The target is YabP, a sporulation protein from Eubacteriales, and the sequence here may be just one domain of it. The binder is a nanobody of 120 residues. Both chains are numbered sequentially from their first residue, so the nanobody numbers do not follow an antibody scheme.

Target sequence: MSEKEERIHKVIMEDRKLLRITGVRKVSSFDTKEIVLDTVKGGLVIKGQDLGVQNLNLENSELEIEGQVDILSYLTGRSKESSGRGVWERVFK

Starting design: QVQLQESGGGLVQAGGSLRLSCAASGSTSSIKYVGWYRQAPGKEREQVAGIFKNGATLYADSVKGRFTISRDNDTVYLQMNSLKPEDTAVYYCAAQTRPGGTRISGMQYWGQGTQVTVSS

Modelled complex:
Amino acid sequence: MSEKEERIHKVIMEDRKLLRITGVRKVSSFDTKEIVLDTVKGGLVIKGQDLGVQNLNLENSELEIEGQVDILSYLTGRSKESSGRGVWERVFK
Amino acid sequence: QVQLQESGGGLVQAGGSLRLSCAASGSTSSIKYVGWYRQAPGKEREQVAGIFKNGATLYADSVKGRFTISRDNDTVYLQMNSLKPEDTAVYYCAAQTRPGGTRISGMQYWGQGTQVTVSS
């Protein structure tokens, strides 16, 4: 594990069409309607239409998503789960 | 200019495996992303998997764990394991030399497609 640089997690959205996200560890799943990220601040689900990854640079912990962005939702796998539980990972299947 | 040629498609029984290849030629050093896409009859073309120039990979949720994309020089491979009849489609490779990412509307170069048929 590199401890090269700690990266702050930022999400910048332009016009609901472009997301620039830092602090990304990996892309957990990816699809034109949903992208799931593992970030330094937890899992992040992005839902929308015609989504695509425009730029992915995991060495710098960055990525850009383009498309029509409808929902951003954080998954808190360790917290009190007040509600974002899982989200759906739900759920226990 | 970039040219893409797919190979490796065919007929296979459910549970089987196939390995697709996408050979790129021409100005290949300018390629920033190569993706595999598929289209079944009556369906929209959809993303399957892709690999960026820096080696990062992405997978559609429907194939994650079963398909693996990799690159060796100018050839990109898609290893498809545990195939199901629903994987039947024409598979296309596509390449992007400009910032535009994985979106179908942004792909600049497309191969001609290779048919994959999974029978039960």

The starting design meets the target mainly through CDR2 and CDR3, with help from the framework. In CDR2, F52 and L58 lie on a greasy patch formed by the target's V27, F30, V53 and L56. A56 also touches the target's L56, and N54 hydrogen-bonds to that residue's backbone. Y59 pairs backbone to backbone with the target's F30. In CDR3, T102 rests on the target's F30 and V53 and hydrogen-bonds to V53, while R103 forms salt bridges with the target's D50 and E66. Framework residues Q47, D61 and K64 hold the edge of the site, near the target's S28 to T32 and L51.

The structures and the effects described here are all computed: plausible predictions from a structural model, not measurements. Each candidate is built on the baseline, the best design so far, and replaces it only if it is predicted to bind better.

Bottom line on L58R/G101N: poorer predicted binding. In the baseline, the binder's L58 is buried against the target's V27, F30, V53 and L56, while G101 makes only slight contact with the target's V53 and Q54. The model gives no reliable placement for either new side chain. A likely problem is the arginine, which brings charge to a greasy patch, but the two mutations are not separated.

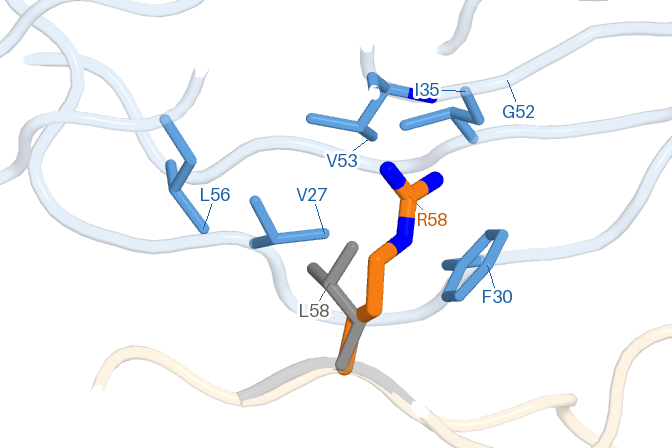
Binder mutation L58R, laid onto the baseline's pose, near the target's V27, F30, V53 and L56; the old side chain is gray, the new one orange and the target's residues blue. Each close-up shows one of several predicted models, with close polar atoms joined by dashes; the discussion ignores those that don't recur across predictions.

In simulations of the complex with the target, the N54S/G101L variant is predicted to bind less favorably than the baseline. The side chain of N54 hydrogen-bonds to the backbone of the target's L56, and G101 lightly touches the target's V53 and Q54. Serine is still polar but shorter than asparagine, so it may not reach as well. Leucine adds bulk where there was no side chain. The new contacts are not resolved, so either change could be responsible.

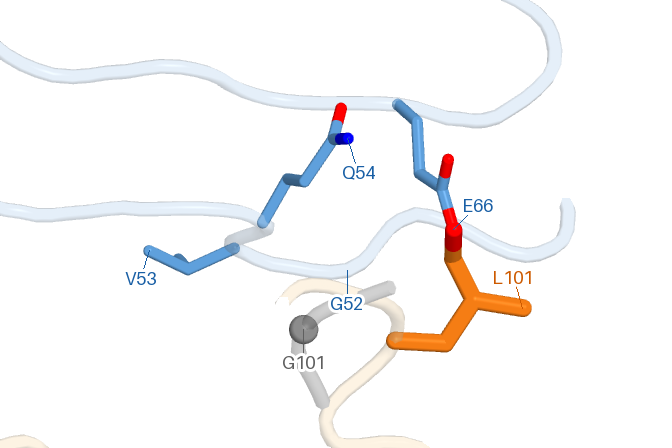
Binder mutation G101L beside the target's V53, Q54 and E66.

G100A/T102I seems to diminish affinity, according to the model. T102 does two jobs in the baseline: it rests on the target's F30 and V53, and it hydrogen-bonds to V53 through both its backbone and its side chain. Isoleucine is greasy enough for the first job but has no hydroxyl for the second, which may be the cost. G100 sits at the margin, near the target's Q54 and E66, and the share owed to G100A is unknown.

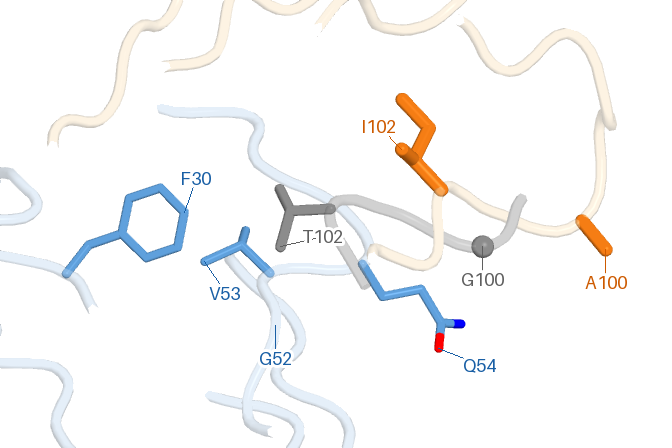
Binder mutations G100A and T102I, laid onto the baseline's pose, near the target's F30, V53 and Q54.

If the binder takes on F52M/R103S, its engagement with the target will likely be impaired. F52 lies against the target's V53 and L56. R103 bridges to the target's acidic D50 and E66 and also hydrogen-bonds to the backbone of D50. Serine is short and uncharged, so it cannot form those salt bridges, which probably hurts. Methionine keeps some grease at position 52 but loses the aromatic ring, and its effect cannot be told apart here.

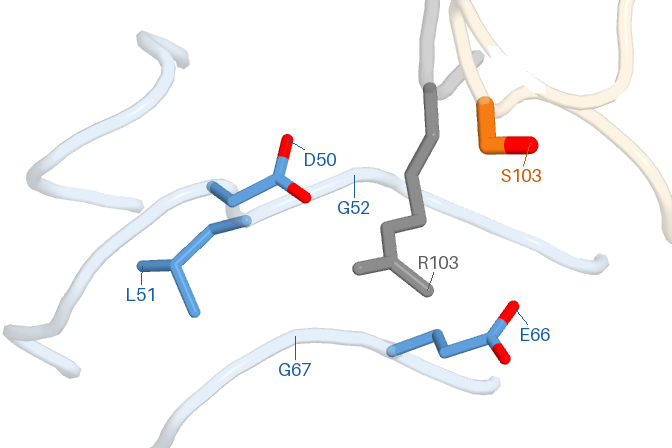
Binder mutation R103S, laid onto the baseline's pose, near the target's D50, E66 and G67.

Bottom line on G100P/R103V: poorer predicted binding. Valine, like serine, has no charge to offer the target's D50 and E66, which leaves two acidic residues without their partner. At position 100, proline replaces a flexible glycine that only grazes the target's Q54 and E66. That swap may disturb the loop, but the model shows no dependable pose to confirm it.

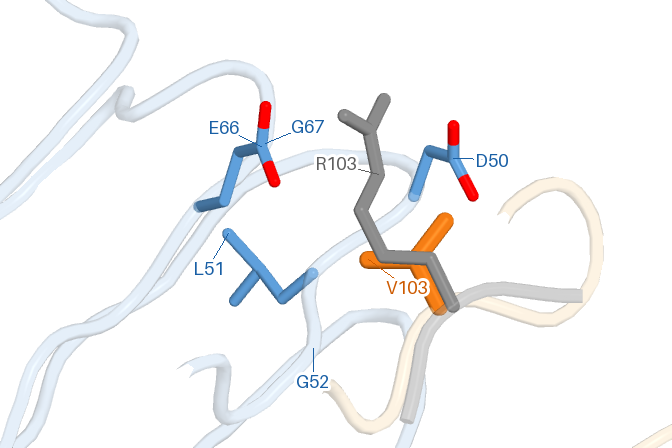
Binder mutation R103V, laid onto the baseline's pose, near the target's D50, E66 and G67.

In simulations of the complex, the Y59K/T102M variant is predicted to bind less favorably than the baseline. Methionine at 102, like isoleucine, lacks the hydroxyl that lets T102 hydrogen-bond to the backbone of the target's V53. Y59 meets the target's F30 through its backbone alone, so the listed contacts do not say what its side chain contributes or what lysine would change.

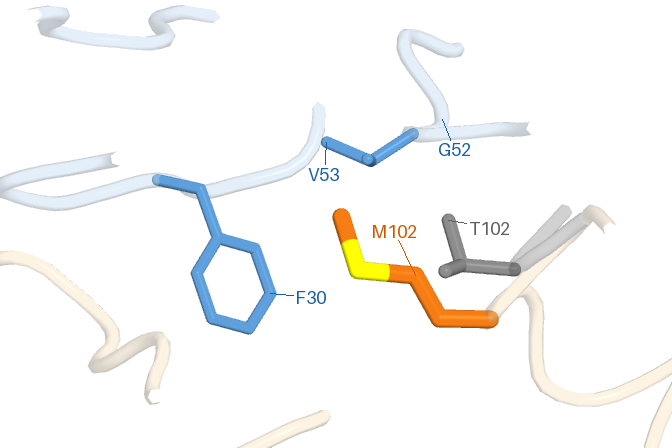
Binder mutation T102M beside the target's F30, G52 and V53.

F52I/T102D seems to diminish affinity in the model's ranking. Aspartate is polar, but it puts a negative charge where T102 rests on the target's greasy F30 and V53, a plausible reason for the loss. Isoleucine keeps position 52 hydrophobic but gives up the flat ring that F52 lays on the target's V53 and L56. The pair is tested together, so the blame stays shared.

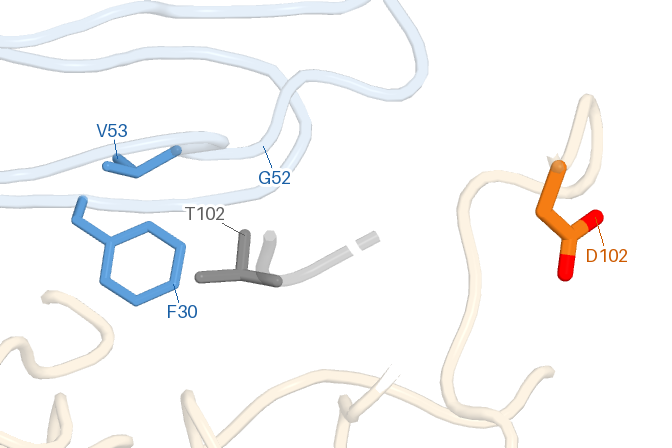
Binder mutation T102D, laid onto the baseline's pose, near the target's F30, G52 and V53.

If the binder takes on G100Q/R103K, its engagement with the target will likely be impaired. This is the gentlest swap at 103 so far, since lysine keeps the positive charge. Still, lysine carries that charge on a single amine, and it may not serve the target's D50 and E66 together as arginine does. Glutamine also adds a sizeable side chain at 100, close to the target's Q54 and E66, so the result does not rest on lysine alone.

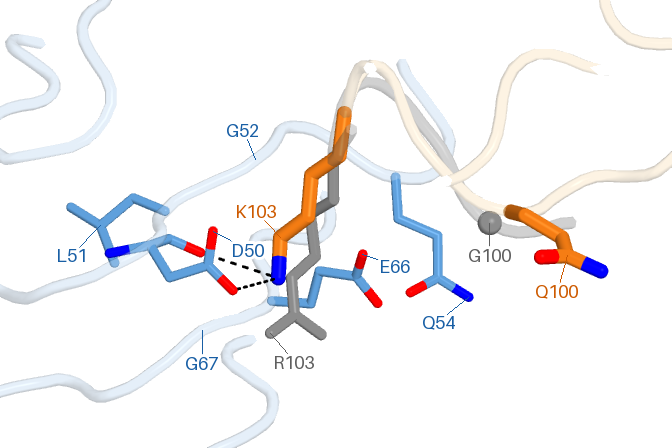
Binder mutations G100Q and R103K near the target's D50, Q54 and E66.

Bottom line on F52N/Y59T: poorer predicted binding. Asparagine is small and polar, a poor replacement for an aromatic ring lying on the target's V53 and L56. Y59T is harder to read, because the only firm contact of Y59 is the backbone pairing with the target's F30.

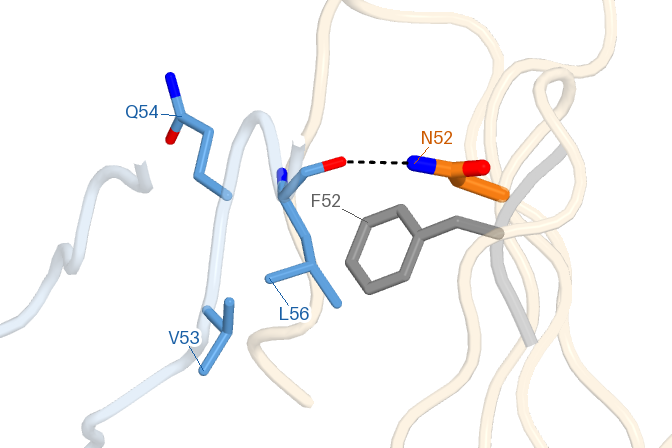
Binder mutation F52N beside the target's V53, Q54 and L56.

In simulations of the complex, the L58A/G101L variant is predicted to bind less favorably than the baseline. Alanine suits the greasy surroundings of L58, but it is much smaller and probably leaves part of the patch formed by the target's V27, F30, V53 and L56 uncovered. G101L adds bulk beside the target's V53 and Q54, and its share is not isolated.

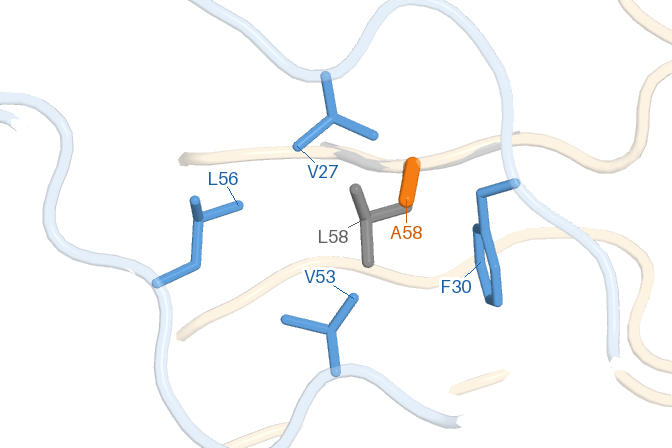
Binder mutation L58A, laid onto the baseline's pose, near the target's V27, F30, V53 and L56.

F52M/R103L seems to diminish affinity, again by prediction. Leucine is bulkier than serine or valine, yet it is just as uncharged, so the salt bridges to the target's D50 and E66 have no replacement. Methionine once more takes the place of the ring at 52, and the model does not settle where either side chain goes.

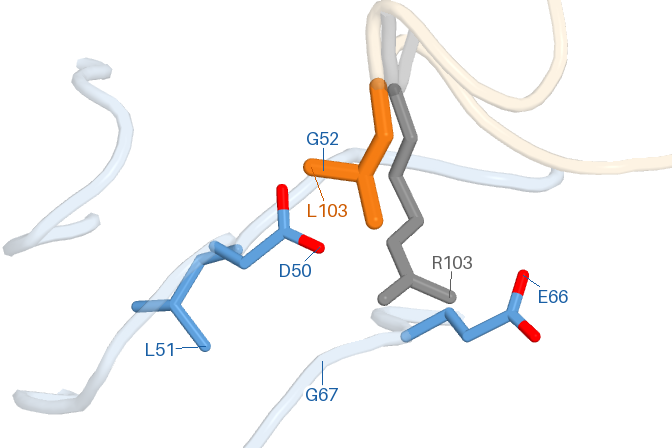
Binder mutation R103L, laid onto the baseline's pose, near the target's D50, E66 and G67.

If the binder takes on F52V/N54D, its engagement with the target will likely be impaired. Valine is hydrophobic but covers less of the target's V53 and L56 than phenylalanine does. Aspartate is close to asparagine in size, but it swaps a neutral amide for a negative charge, which may upset the hydrogen bond to the backbone of the target's L56. Neither effect is tested separately.

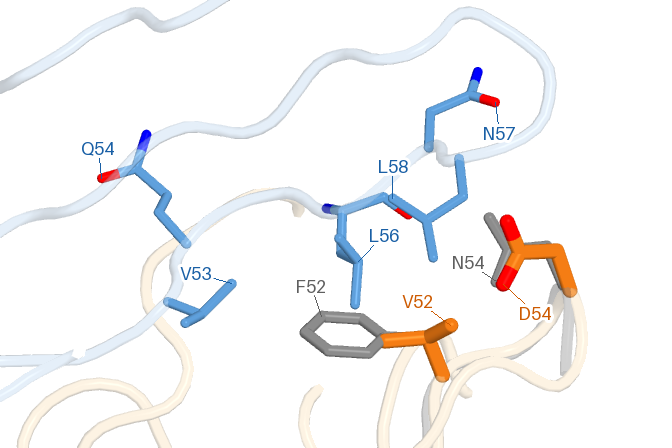
Binder mutations F52V and N54D, laid onto the baseline's pose, near the target's V53, L56 and N57.

Bottom line on L58R/R103I: poorer predicted binding. The pair puts a charge where the binder needs grease and grease where it needs a charge. R58 faces the target's V27, F30, V53 and L56, while I103 faces the acidic D50 and E66. Both swaps look unfavorable on those grounds, though their shares are unknown.

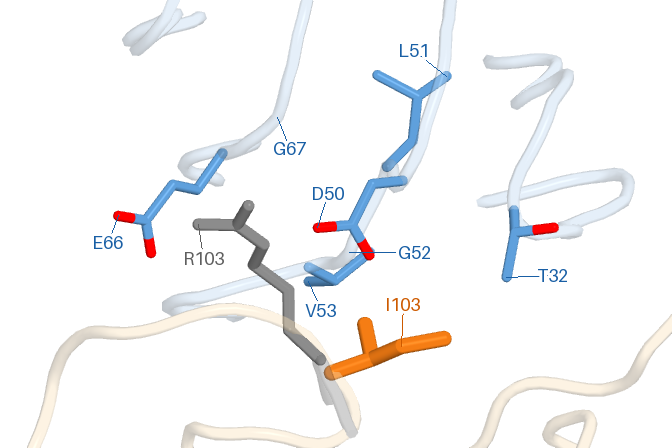
Binder mutation R103I, laid onto the baseline's pose, near the target's D50, V53 and E66.

In simulations of the complex, the F52R/A56P variant is predicted to bind less favorably than the baseline. Arginine trades the ring on the target's V53 and L56 for a long charged chain, a likely mismatch. A56 makes a small contact with the target's L56, and proline there is rigid, but its own effect is not visible in the contacts.

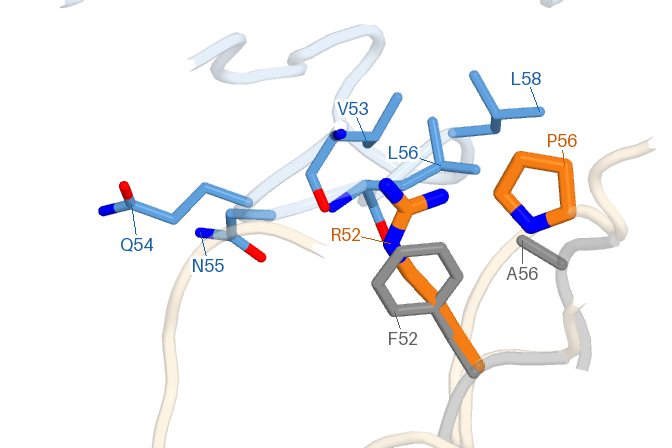
Binder mutations F52R and A56P, laid onto the baseline's pose, near the target's V53, L56 and L58.

Y59N/G101N seems to diminish affinity, as far as the model can tell. The contacts do not explain this one well. Y59 is held to the target's F30 by backbone pairing, and G101 only brushes the target's V53 and Q54, so neither position shows a strong side-chain contact to lose.

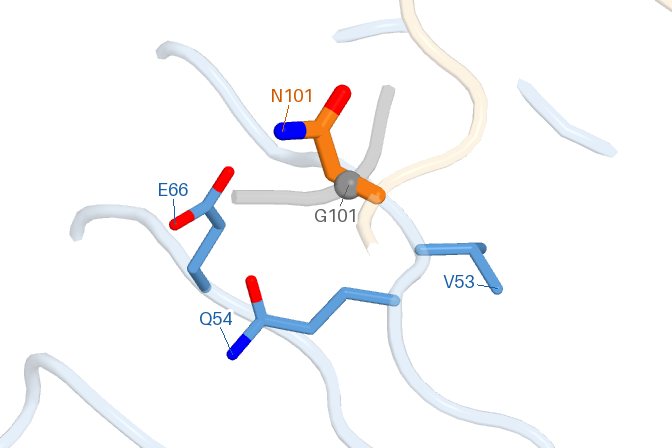
Binder mutation G101N beside the target's V53, Q54 and E66.

If the binder takes on T102S/G106S, its engagement with the target will likely be enhanced, and both mutations are carried into the new baseline. Serine at 102 keeps the hydroxyl, and with it both hydrogen bonds to the target's V53, while giving up the contact of threonine's methyl group with F30 and V53. S106 gains a faint touch on the target's E66, where G106 had no steady contact. R103 also settles more closely against the target's D50. These shifts are modest, and they don't show which mutation matters more.

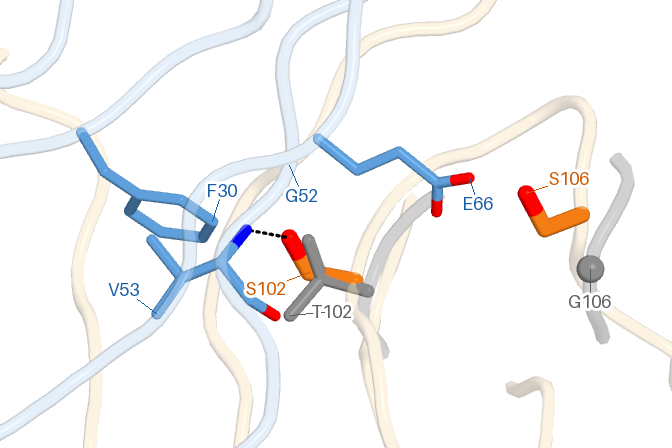
Binder mutations T102S and G106S near the target's F30, V53 and E66.

Bottom line on Y33R/G101H: much poorer predicted binding. Y33, in CDR1, lightly touches the target's F30, and arginine there swaps an aromatic ring for a charge. Histidine puts a ring at 101, beside the target's V53 and Q54. The lost contacts are slight, so they do not account for so large a drop. The baseline keeps Y33 and G101.

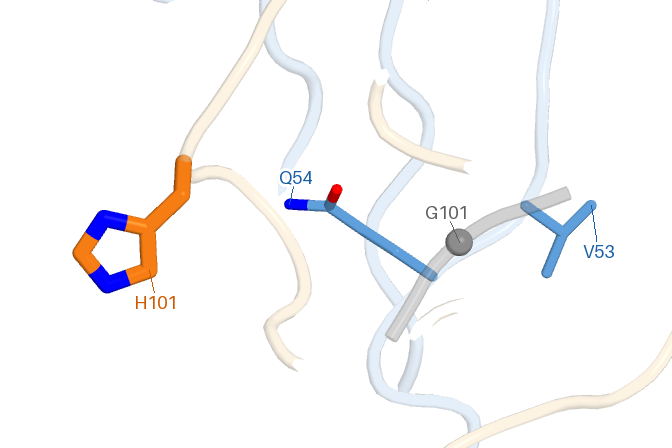
Binder mutation G101H, laid onto the baseline's pose, near the target's V53 and Q54.

In simulations of the complex, the K32N/A56Y variant is predicted to bind far more favorably than the baseline, and it becomes the new one. A56 reaches only the target's L56 and L58. Y56 covers both, adds N57 and hydrogen-bonds to the backbone of E59, so a large aromatic side chain with a hydroxyl appears to suit this loop. Position 32 has no steady contact before or after, though K32N is not tested alone. Elsewhere, D61 gains a hydrogen bond to the target's S29, S106 gains one to E66, and P99 now rests on Q54.

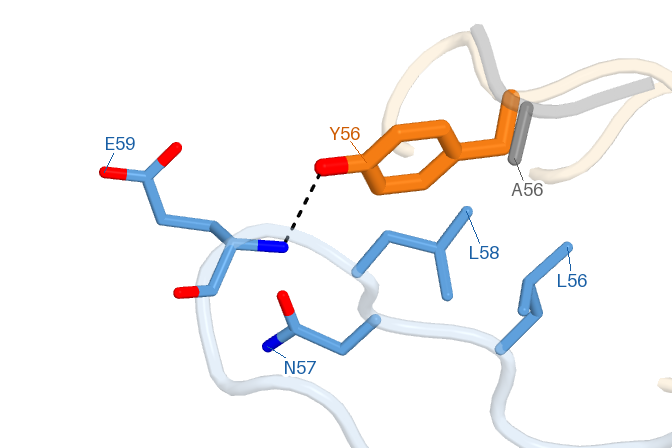
Binder mutation A56Y near the target's L56, N57, L58 and E59.

F52Y/Y59I seems to diminish affinity sharply, by the model's estimate. Y52 gains a hydrogen bond to the backbone of the target's V53 and stays on L56, but it no longer lies against V53 and Q54. The losses spread: N54 drops its hydrogen bond to the backbone of the target's L56, and Y56 loses both N57 and its hydrogen bond to E59. One added hydroxyl may not repay that. I59 touches the target's F30 as lightly as Y59 does, so its part is unclear. Both mutations are left out.

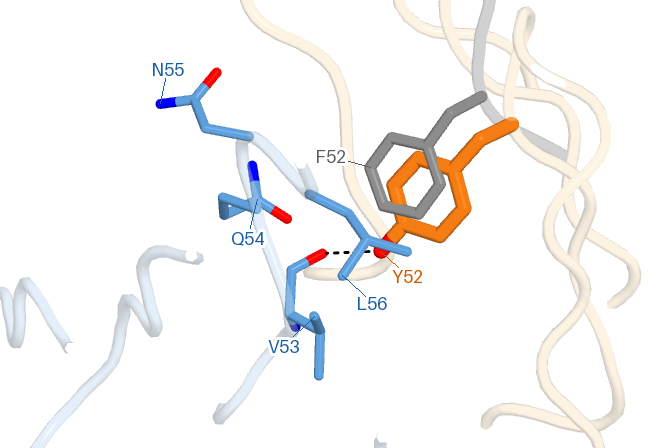
Binder mutation F52Y near the target's V53, Q54, N55 and L56.

The best design overall is therefore the starting nanobody with K32N, A56Y, T102S and G106S, and it is predicted to bind far better than the start.

Final design: QVQLQESGGGLVQAGGSLRLSCAASGSTSSINYVGWYRQAPGKEREQVAGIFKNGYTLYADSVKGRFTISRDNDTVYLQMNSLKPEDTAVYYCAAQTRPGGSRISSMQYWGQGTQVTVSS

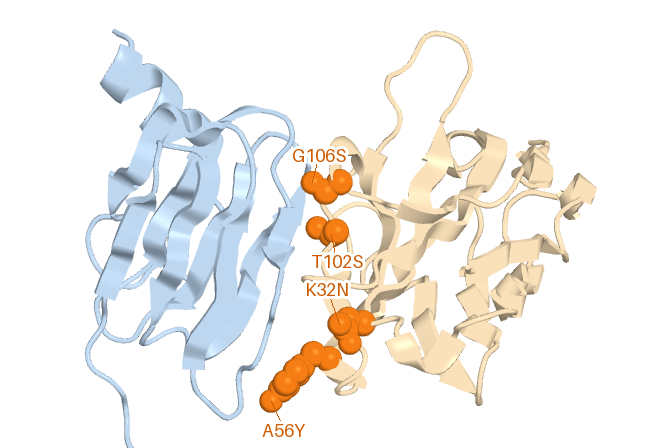
The whole final complex, with the target in pale blue, the binder in pale orange, and the side chains that differ from the start as orange spheres.

What this target wants, as far as the predictions go, is a binder that matches a greasy patch with an acidic edge. The patch is the target's V27, F30, V53 and L56, and the binder's F52 and L58 cover it. Position 52 favors phenylalanine: smaller, polar, charged and even tyrosine replacements all rank worse, though always beside a second mutation. Position 58 favors leucine over arginine or alanine, with the same caveat.

The acidic edge is the target's D50 and E66, and it favors arginine at 103. Every uncharged replacement ranks worse, and so does lysine, again always in pairs. Position 102 favors a small side chain with a hydroxyl, since serine appears in the improved design while isoleucine, methionine and aspartate do not hold up. At 106, serine ends up hydrogen-bonded to the target's E66, but its benefit is never separated from that of T102S.

Along the target's loop from L56 to E59, the predictions favor a tyrosine at 56 and an asparagine at 54, with serine and aspartate at 54 both ranking worse in combination. The clearest things to avoid are charge on the greasy patch and loss of charge at 103. Changes to G100, G101, Y33 and Y59 also look risky, but each comes with a partner, and the contacts give little reason for the harm.